The target is a DUF4258 domain-containing protein from Photobacterium.

Target sequence: MKIATTGGKLKTLLTQRSNLLFDLRHAKNRKEKDTTHRELGHVNNCISKLRSQPVVTEHAILRYLERVKGIDIIAIEREILNPKTIETINTHGIGPSKIPLSTVRGCRLVVDDKTVITVEVA

Starting nanobody, numbered sequentially along the chain: QVQLVESGGGLVQAEGSLRLSCLVSGDFFDVAILGWYRQAPGKQREFVARIFISGATDYADSVRGRFTISKDNSKKTLYLQMGSLQPEDTAVYYCRLNAERVYWGQGTQVTVSS

Predicted complex (target, then binder):
């Protein structure tokens, strides 16, 4: 089922649109401006297509897991941000890194600064 | 989640050809800007080629006319066709996916012998 993926794609396209709008305002020549404008048009069309269909937000999915499936979201947060993970994050410098989650085989945390952005499973 | 797996690197003689592939796992292939970067020993990682969401392409001057970037949305695979290879093209080649954030592959070694 790809409902969560549809919401994620929309968020990604909105980010791409924001970046393209910045690029358009800062384009240094006609070639850059035309290229950026064409890409922006394509991205807007992709956004329009996704918005023509029902979507579920990440927040709604999280609440459904918590309230309907009975998943303890707070316990999961503590599993990810366990004392070892917190110590590792606090001793790392600035910049993106990948930290193994010792309690789950093949799982790594993608961390930028002090924020866990996502998880990866081998 | 997104995983990038490069393949197709190896040893090739000067003036030879090689095709790199990058298999993208996950559902963000069609909403991402994809590209190839390379890093020679002792040098900074440098841009090689990119393909935009629309399919438009852009190349570094050093490879324009010799390399061709392409993608296959059905296979979720990014390609780099490298022709007229020279020893200066020797590097580790990295697949890059730019979506809500930047993702990198592990790299594949390309070695061009004279």

Every structure described here is a computer model, and every binding outcome is a prediction drawn from those models rather than a measurement.

How would D27N change the interaction with the target? It likely wouldn't change it. The substitution removes a negative charge from the binder's CDR1 loop while keeping the side chain's shape. Neither version settles into a reliable position on the target, so there are no contacts to compare, and the starting design stays in place.

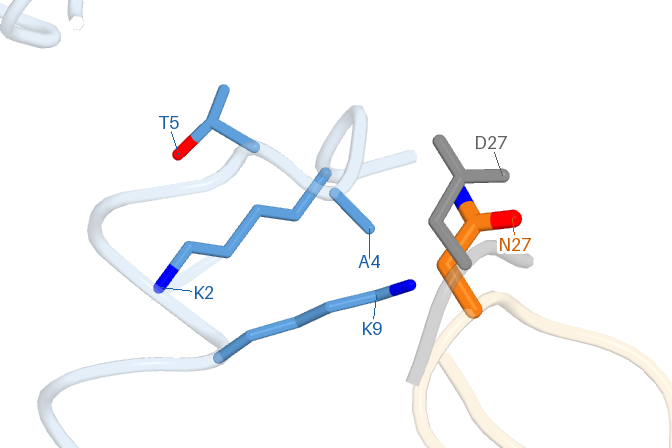
D27N near target K2, A4, T5 and K9, with the old side chain in gray, the new one in orange and the target's residues in blue. Each close-up shows one of several predicted models, with close polar atoms joined by dashes; the discussion ignores those that don't recur across predictions.

True or false: relative to the starting design, S54P would favor binding? False; it is predicted to disfavor it. Proline removes a hydroxyl and a backbone NH from CDR2 and restricts how the loop can bend. Any of these could matter, but the docking is too uncertain to say which.

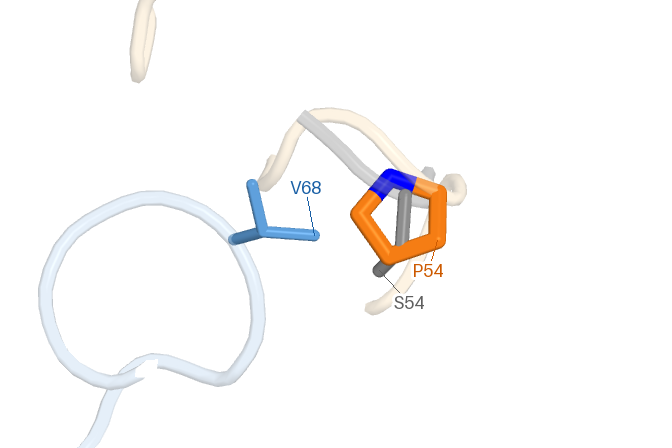
S54P and target V68, with the old binder laid onto the new pose.

Is S54N cause for worry or for hope? Worry, as binding is predicted to worsen. Asparagine keeps this CDR2 position polar but is larger than serine. The binder still has no dependable placement, though the result suggests that polarity alone is not enough here.

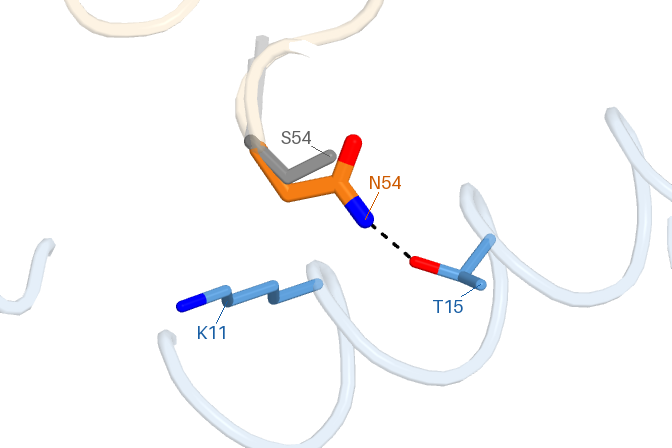
S54N with target K11 and T15, the old binder laid onto the new pose.

What impact does F28V/V31L have on binding strength? Predicted binding strength decreases. The pair trades an aromatic ring for a small branched side chain at one CDR1 position and lengthens a hydrophobic side chain at another. With both made together and no clear binding mode, neither can be singled out.

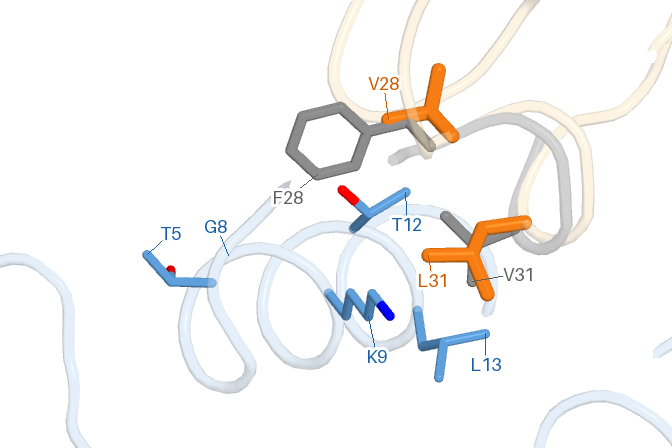
F28V/V31L beside target T5, G8, K9, T12 and L13.

How would V31H affect the interaction? It is expected to weaken it. A compact, greasy CDR1 side chain becomes a larger, more polar ring. That could be a poor trade in size or in chemistry, but the models offer no trustworthy contacts to check.

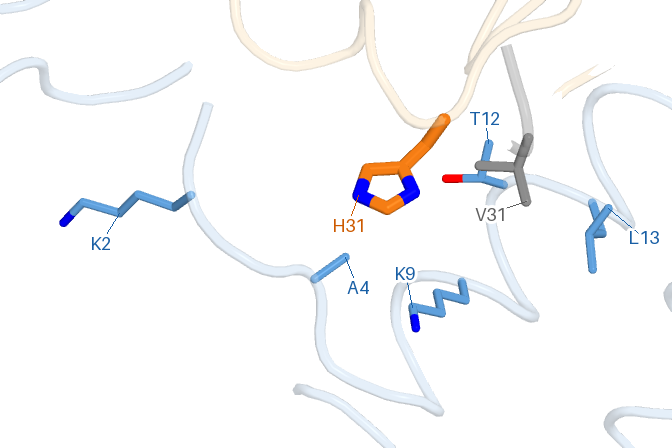
V31H beside target K2, A4, K9, T12 and L13.

True or false: S54G would improve on the starting design? False; the prediction is for poorer binding. Glycine removes the side chain and makes CDR2 more flexible. The pose remains unresolved, but since shrinking this residue fares badly too, serine may offer something besides small size, perhaps its hydroxyl.

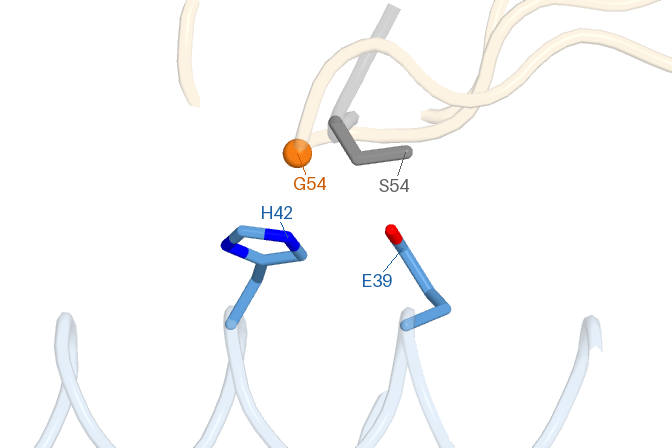
S54G near target E39 and H42.

Should we expect help or harm from D30T/I53L? Harm, according to the prediction. D30T takes a negative charge out of CDR1, and I53L moves the branch point of a hydrophobic side chain in CDR2. No reliable complex emerges, and either substitution could be responsible.

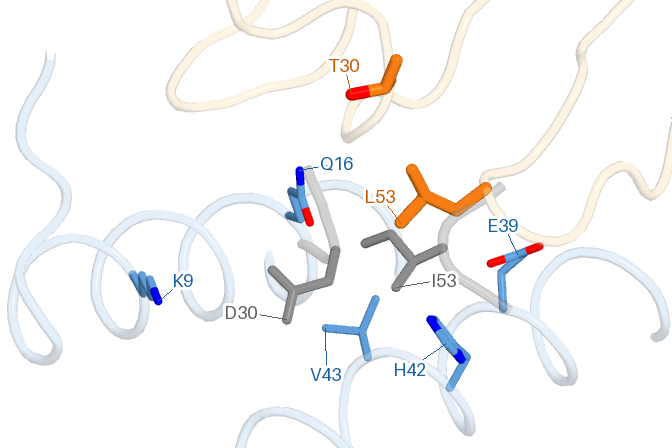
D30T/I53L with target K9, Q16, E39, H42 and V43.

What does V31I do to binding strength? It lowers it in the model. Isoleucine keeps valine's branching and hydrophobic character, adding only one carbon. Without a settled pose the cause is unclear, though every larger residue tried at this CDR1 position has been part of a weaker design, so room may be limited.

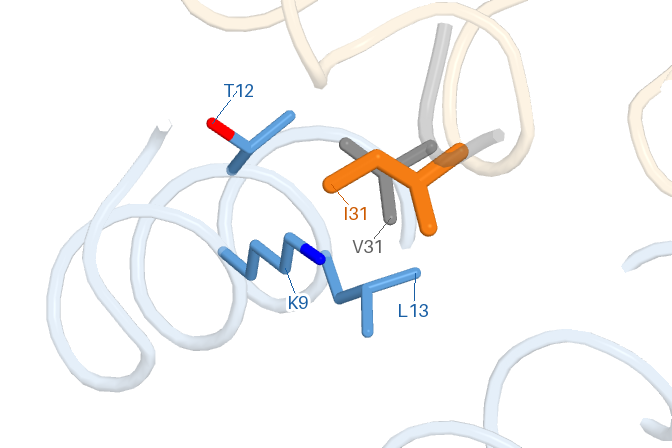
V31I beside target K9, T12 and L13.

How would S54L change the interaction? It is predicted to weaken it. Leucine puts a bulky hydrocarbon where CDR2 had a small polar group, and the docking is again uncertain. Proline, asparagine, glycine and leucine all lack serine's hydroxyl, which is one plausible reason they all fall short.

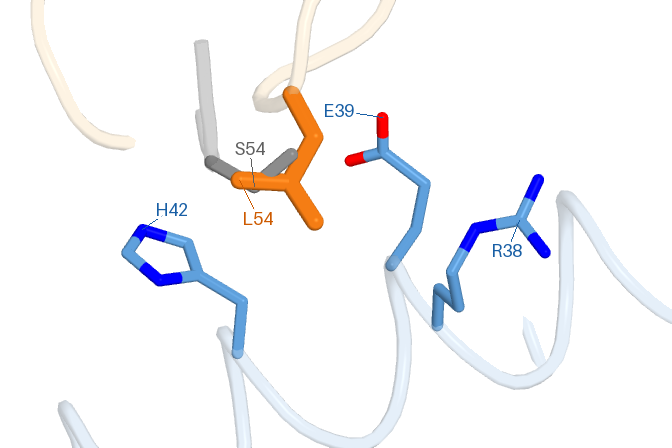
S54L near target R38, E39 and H42.

True or false: F28N/A99G would favor binding over the starting design? False; predicted binding is about the same. This model does show contacts: the binder's N28 in CDR1 hydrogen bonds to target T12, while G99 in CDR3 only grazes target T12, T15 and Q16. They bring no overall gain, and the pair is not kept.

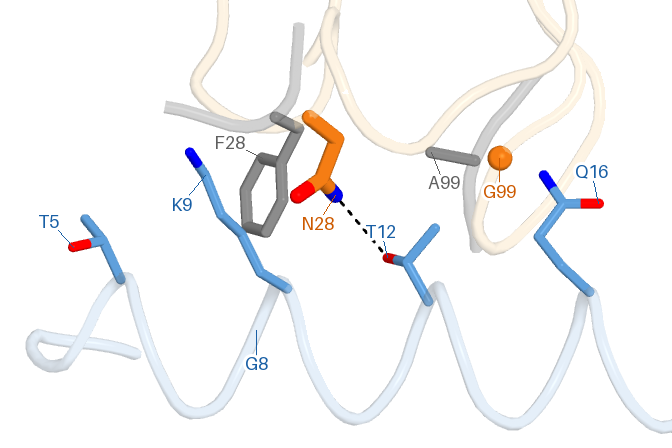
F28N/A99G with target T5, G8, K9, T12 and Q16.

Is I53V something to fear or to welcome? The model counts against it, predicting weaker binding. Valine shortens this CDR2 side chain by one carbon. Isoleucine's particular shape may matter, which would also fit the design containing I53L, but there is no firm pose to confirm it.

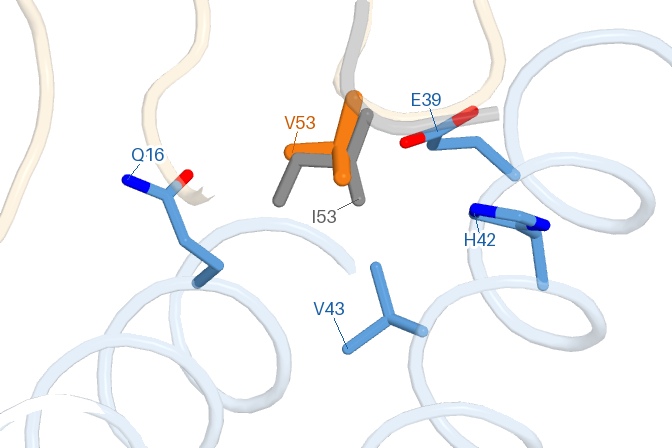
I53V near target Q16, E39, H42 and V43.

What is the impact of I33V on binding strength? Predicted strength is essentially unaffected. The same trim, made in CDR1, leaves the side chain branched and hydrophobic and the binder's placement uncertain. The starting design remains the best design so far.

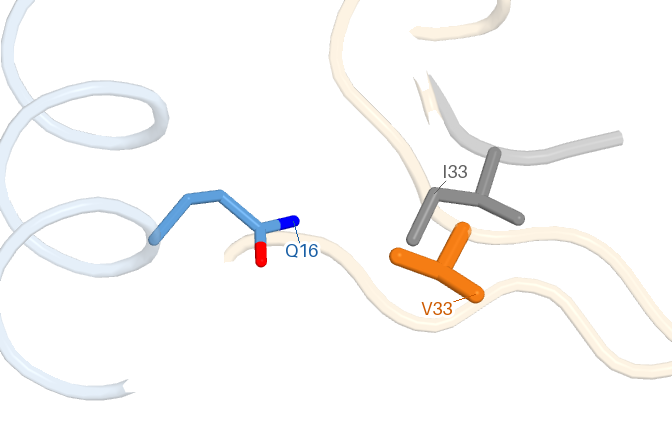
I33V beside target Q16.

How would F52Y alter the interaction with the target? It is predicted to strengthen it. Where the phenylalanine version had no reliable placement, the binder's Y52 in CDR2 now rests against target T35 and E39. Tyrosine keeps the aromatic ring and adds a hydroxyl, which plausibly suits this polar stretch of helix, although no hydrogen bond from it is seen. F52Y is carried forward.

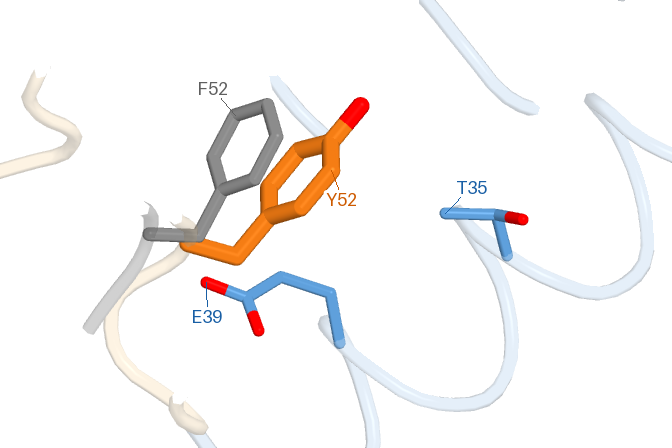
F52Y beside target T35 and E39.

True or false: relative to the best design so far, A32Q would favor binding? True, and the predicted gain is large. The binder's A32 in CDR1 makes only glancing contact with target Q16, whereas Q32 hydrogen bonds to it. Glutamine is longer, and its amide can both donate and accept hydrogen bonds, making it a natural partner for another glutamine.

The interface also shifts around it. The binder's V31 loses a backbone hydrogen bond to target Q16, but D27 gains a salt bridge with target K2, I33 settles against target L20, and the backbone of N98 hydrogen bonds to target N19. The benefit probably reflects this better overall seating as well as the new bond itself. A32Q joins F52Y in the best design so far.

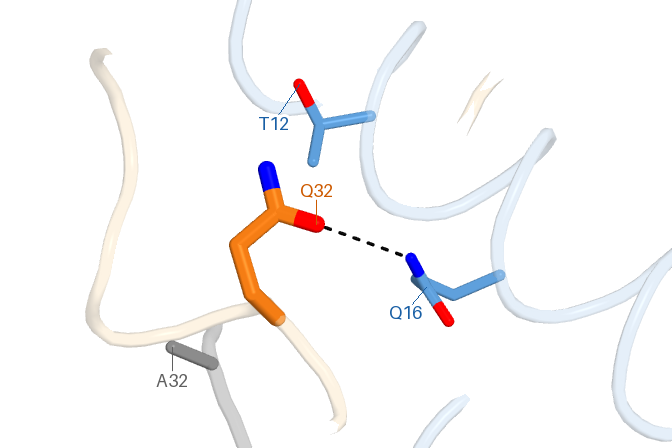
A32Q beside target T12 and Q16.

Would Y52W give us reason to worry or to cheer? To worry, since predicted binding worsens. The binder's W52 keeps tyrosine's packing against target T35 and E39 and also reaches target L20, but the backbone hydrogen bond from binder N98 to target N19 disappears. The larger ring may nudge the binder out of position, so that touching more of the target costs a useful contact elsewhere. Tyrosine stays.

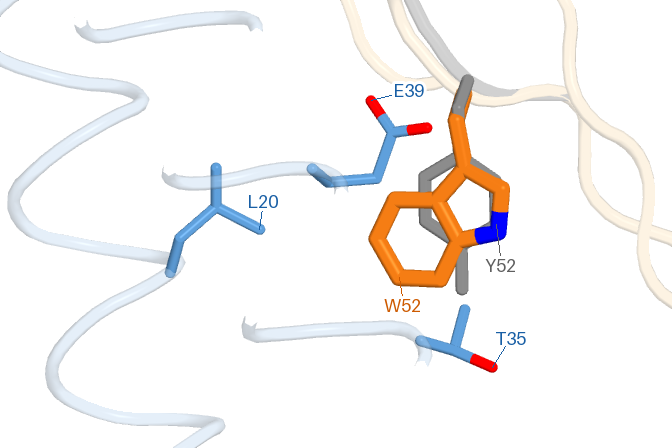
Y52W with target L20, T35 and E39, the old binder laid onto the new pose.

What effect does V31N/I33T have on binding strength? Predicted strength falls sharply. In the best design so far, the binder's V31 nestles against target K9, T12 and L13, and I33 lies against target Q16 and L20. With both CDR1 residues made polar, the model no longer finds a convincing pose. The likely cost is hydrophobic packing against the target's leucines, though the two substitutions cannot be weighed separately, and neither is kept.

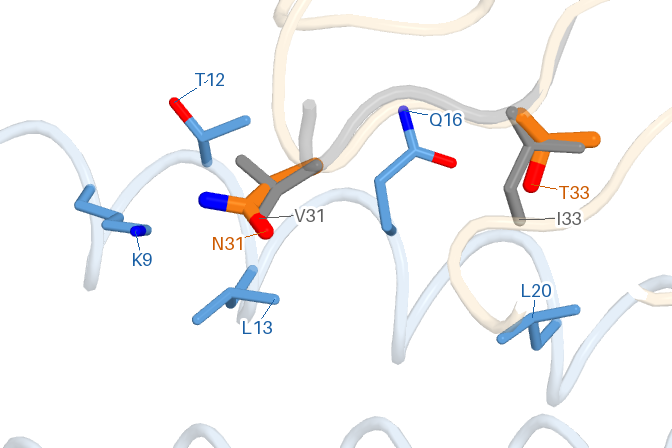
V31N/I33T laid onto the earlier design's pose, with target K9, T12, L13, Q16 and L20.

How would Y52K/N98S change the interaction? It is expected to weaken it greatly. Beforehand, the binder's Y52 sits against target T35 and E39, and N98 in CDR3 makes backbone hydrogen bonds to target Q16 and N19. Afterward, the complex has no dependable arrangement. Lysine might seem a good partner for the target's acidic E39, but it lacks tyrosine's flat packing surface, and serine could change how CDR3 presents its backbone. Either or both may be at fault, and the pair is dropped.

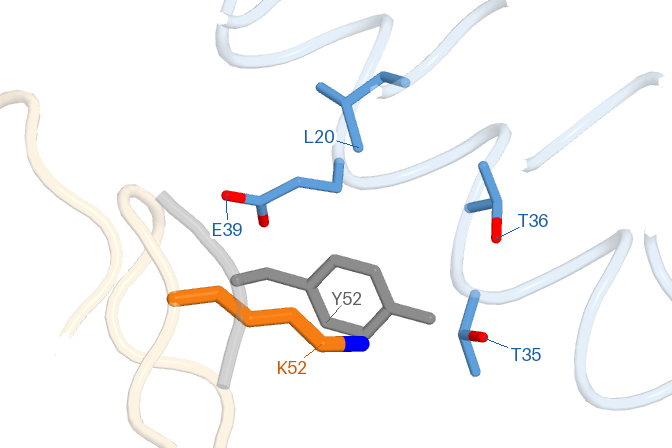
Y52K near target L20, T35, T36 and E39.

True or false: G26D/D27K would bind better than the best design so far? True; binding is predicted to improve. Position 26 in CDR1 makes no lasting contact with the target as either glycine or aspartate. The binder's D27 had packed against target K2 and formed a salt bridge with it, while K27 only brushes target T5. These contacts do not explain the gain. A change in the loop's preferred shape is possible, but neither substitution can take the credit alone. Both are carried forward.

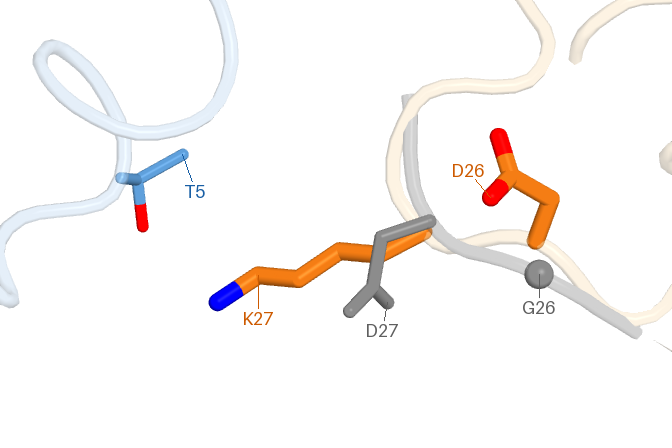
G26D/D27K near target T5, with the old binder laid onto the new pose.

That makes G26D/D27K/A32Q/F52Y the best design overall. It is predicted to bind far better than the starting nanobody, with an interface modeled at moderate confidence.

Final sequence: QVQLVESGGGLVQAEGSLRLSCLVSDKFFDVQILGWYRQAPGKQREFVARIYISGATDYADSVRGRFTISKDNSKKTLYLQMGSLQPEDTAVYYCRLNAERVYWGQGTQVTVSS

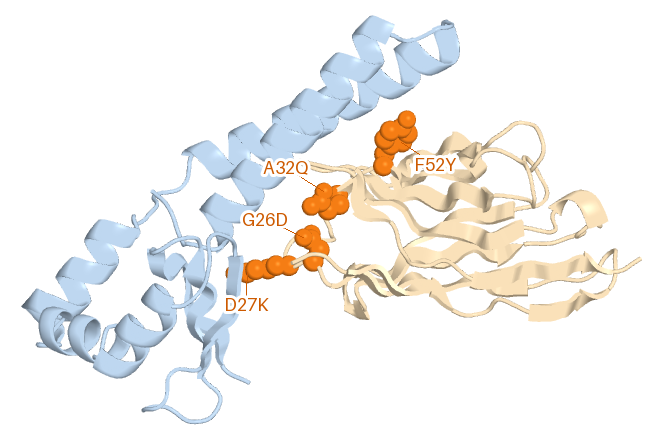
The whole final complex, with the target in pale blue, the binder in pale orange and the side chains that differ from the start as orange spheres.

So what does this target want from a binder? The predictions favor one that covers its helical surface with a mix of compact hydrophobic side chains and well-placed hydrogen bonds. Target Q16 is central. The binder's Q32 hydrogen bonds to it while packing against target T12, and this glutamine is the clearest gain from a single substitution.

On either side of Q32, the models favor valine at 31 against target K9, T12 and L13, and a branched hydrophobic residue at 33 against target Q16 and L20. The binder's F28 lies on target G8, K9 and T12, and D30 forms a salt bridge with target K9, though neither was tested alone. In CDR3, the backbone of N98 hydrogen bonds to target Q16 and N19, and that of A99 to N19.

In CDR2, the predictions favor tyrosine at 52, against target T35 and E39, over phenylalanine or tryptophan. They favor isoleucine at 53, which packs against target Q16 and H42 and makes a backbone hydrogen bond to E39. They also favor serine at 54, which hydrogen bonds to target E39 through both backbone and side chain and touches H42. The final pose thus offers a plausible reason for the early losses at 53 and 54, although those designs had no reliable pose of their own.

The predictions argue against enlarging binder position 31, shortening 53, replacing S54, making 31 and 33 polar together, or combining Y52K with N98S. The salt bridge to target K2 appears dispensable, and the binder's framework residue R64 sits near target K31, a possible repulsion that remains untested. Above all, the models favor a glutamine that meets target Q16, flanked by hydrophobic packing and supported by a CDR2 that fits closely around target E39.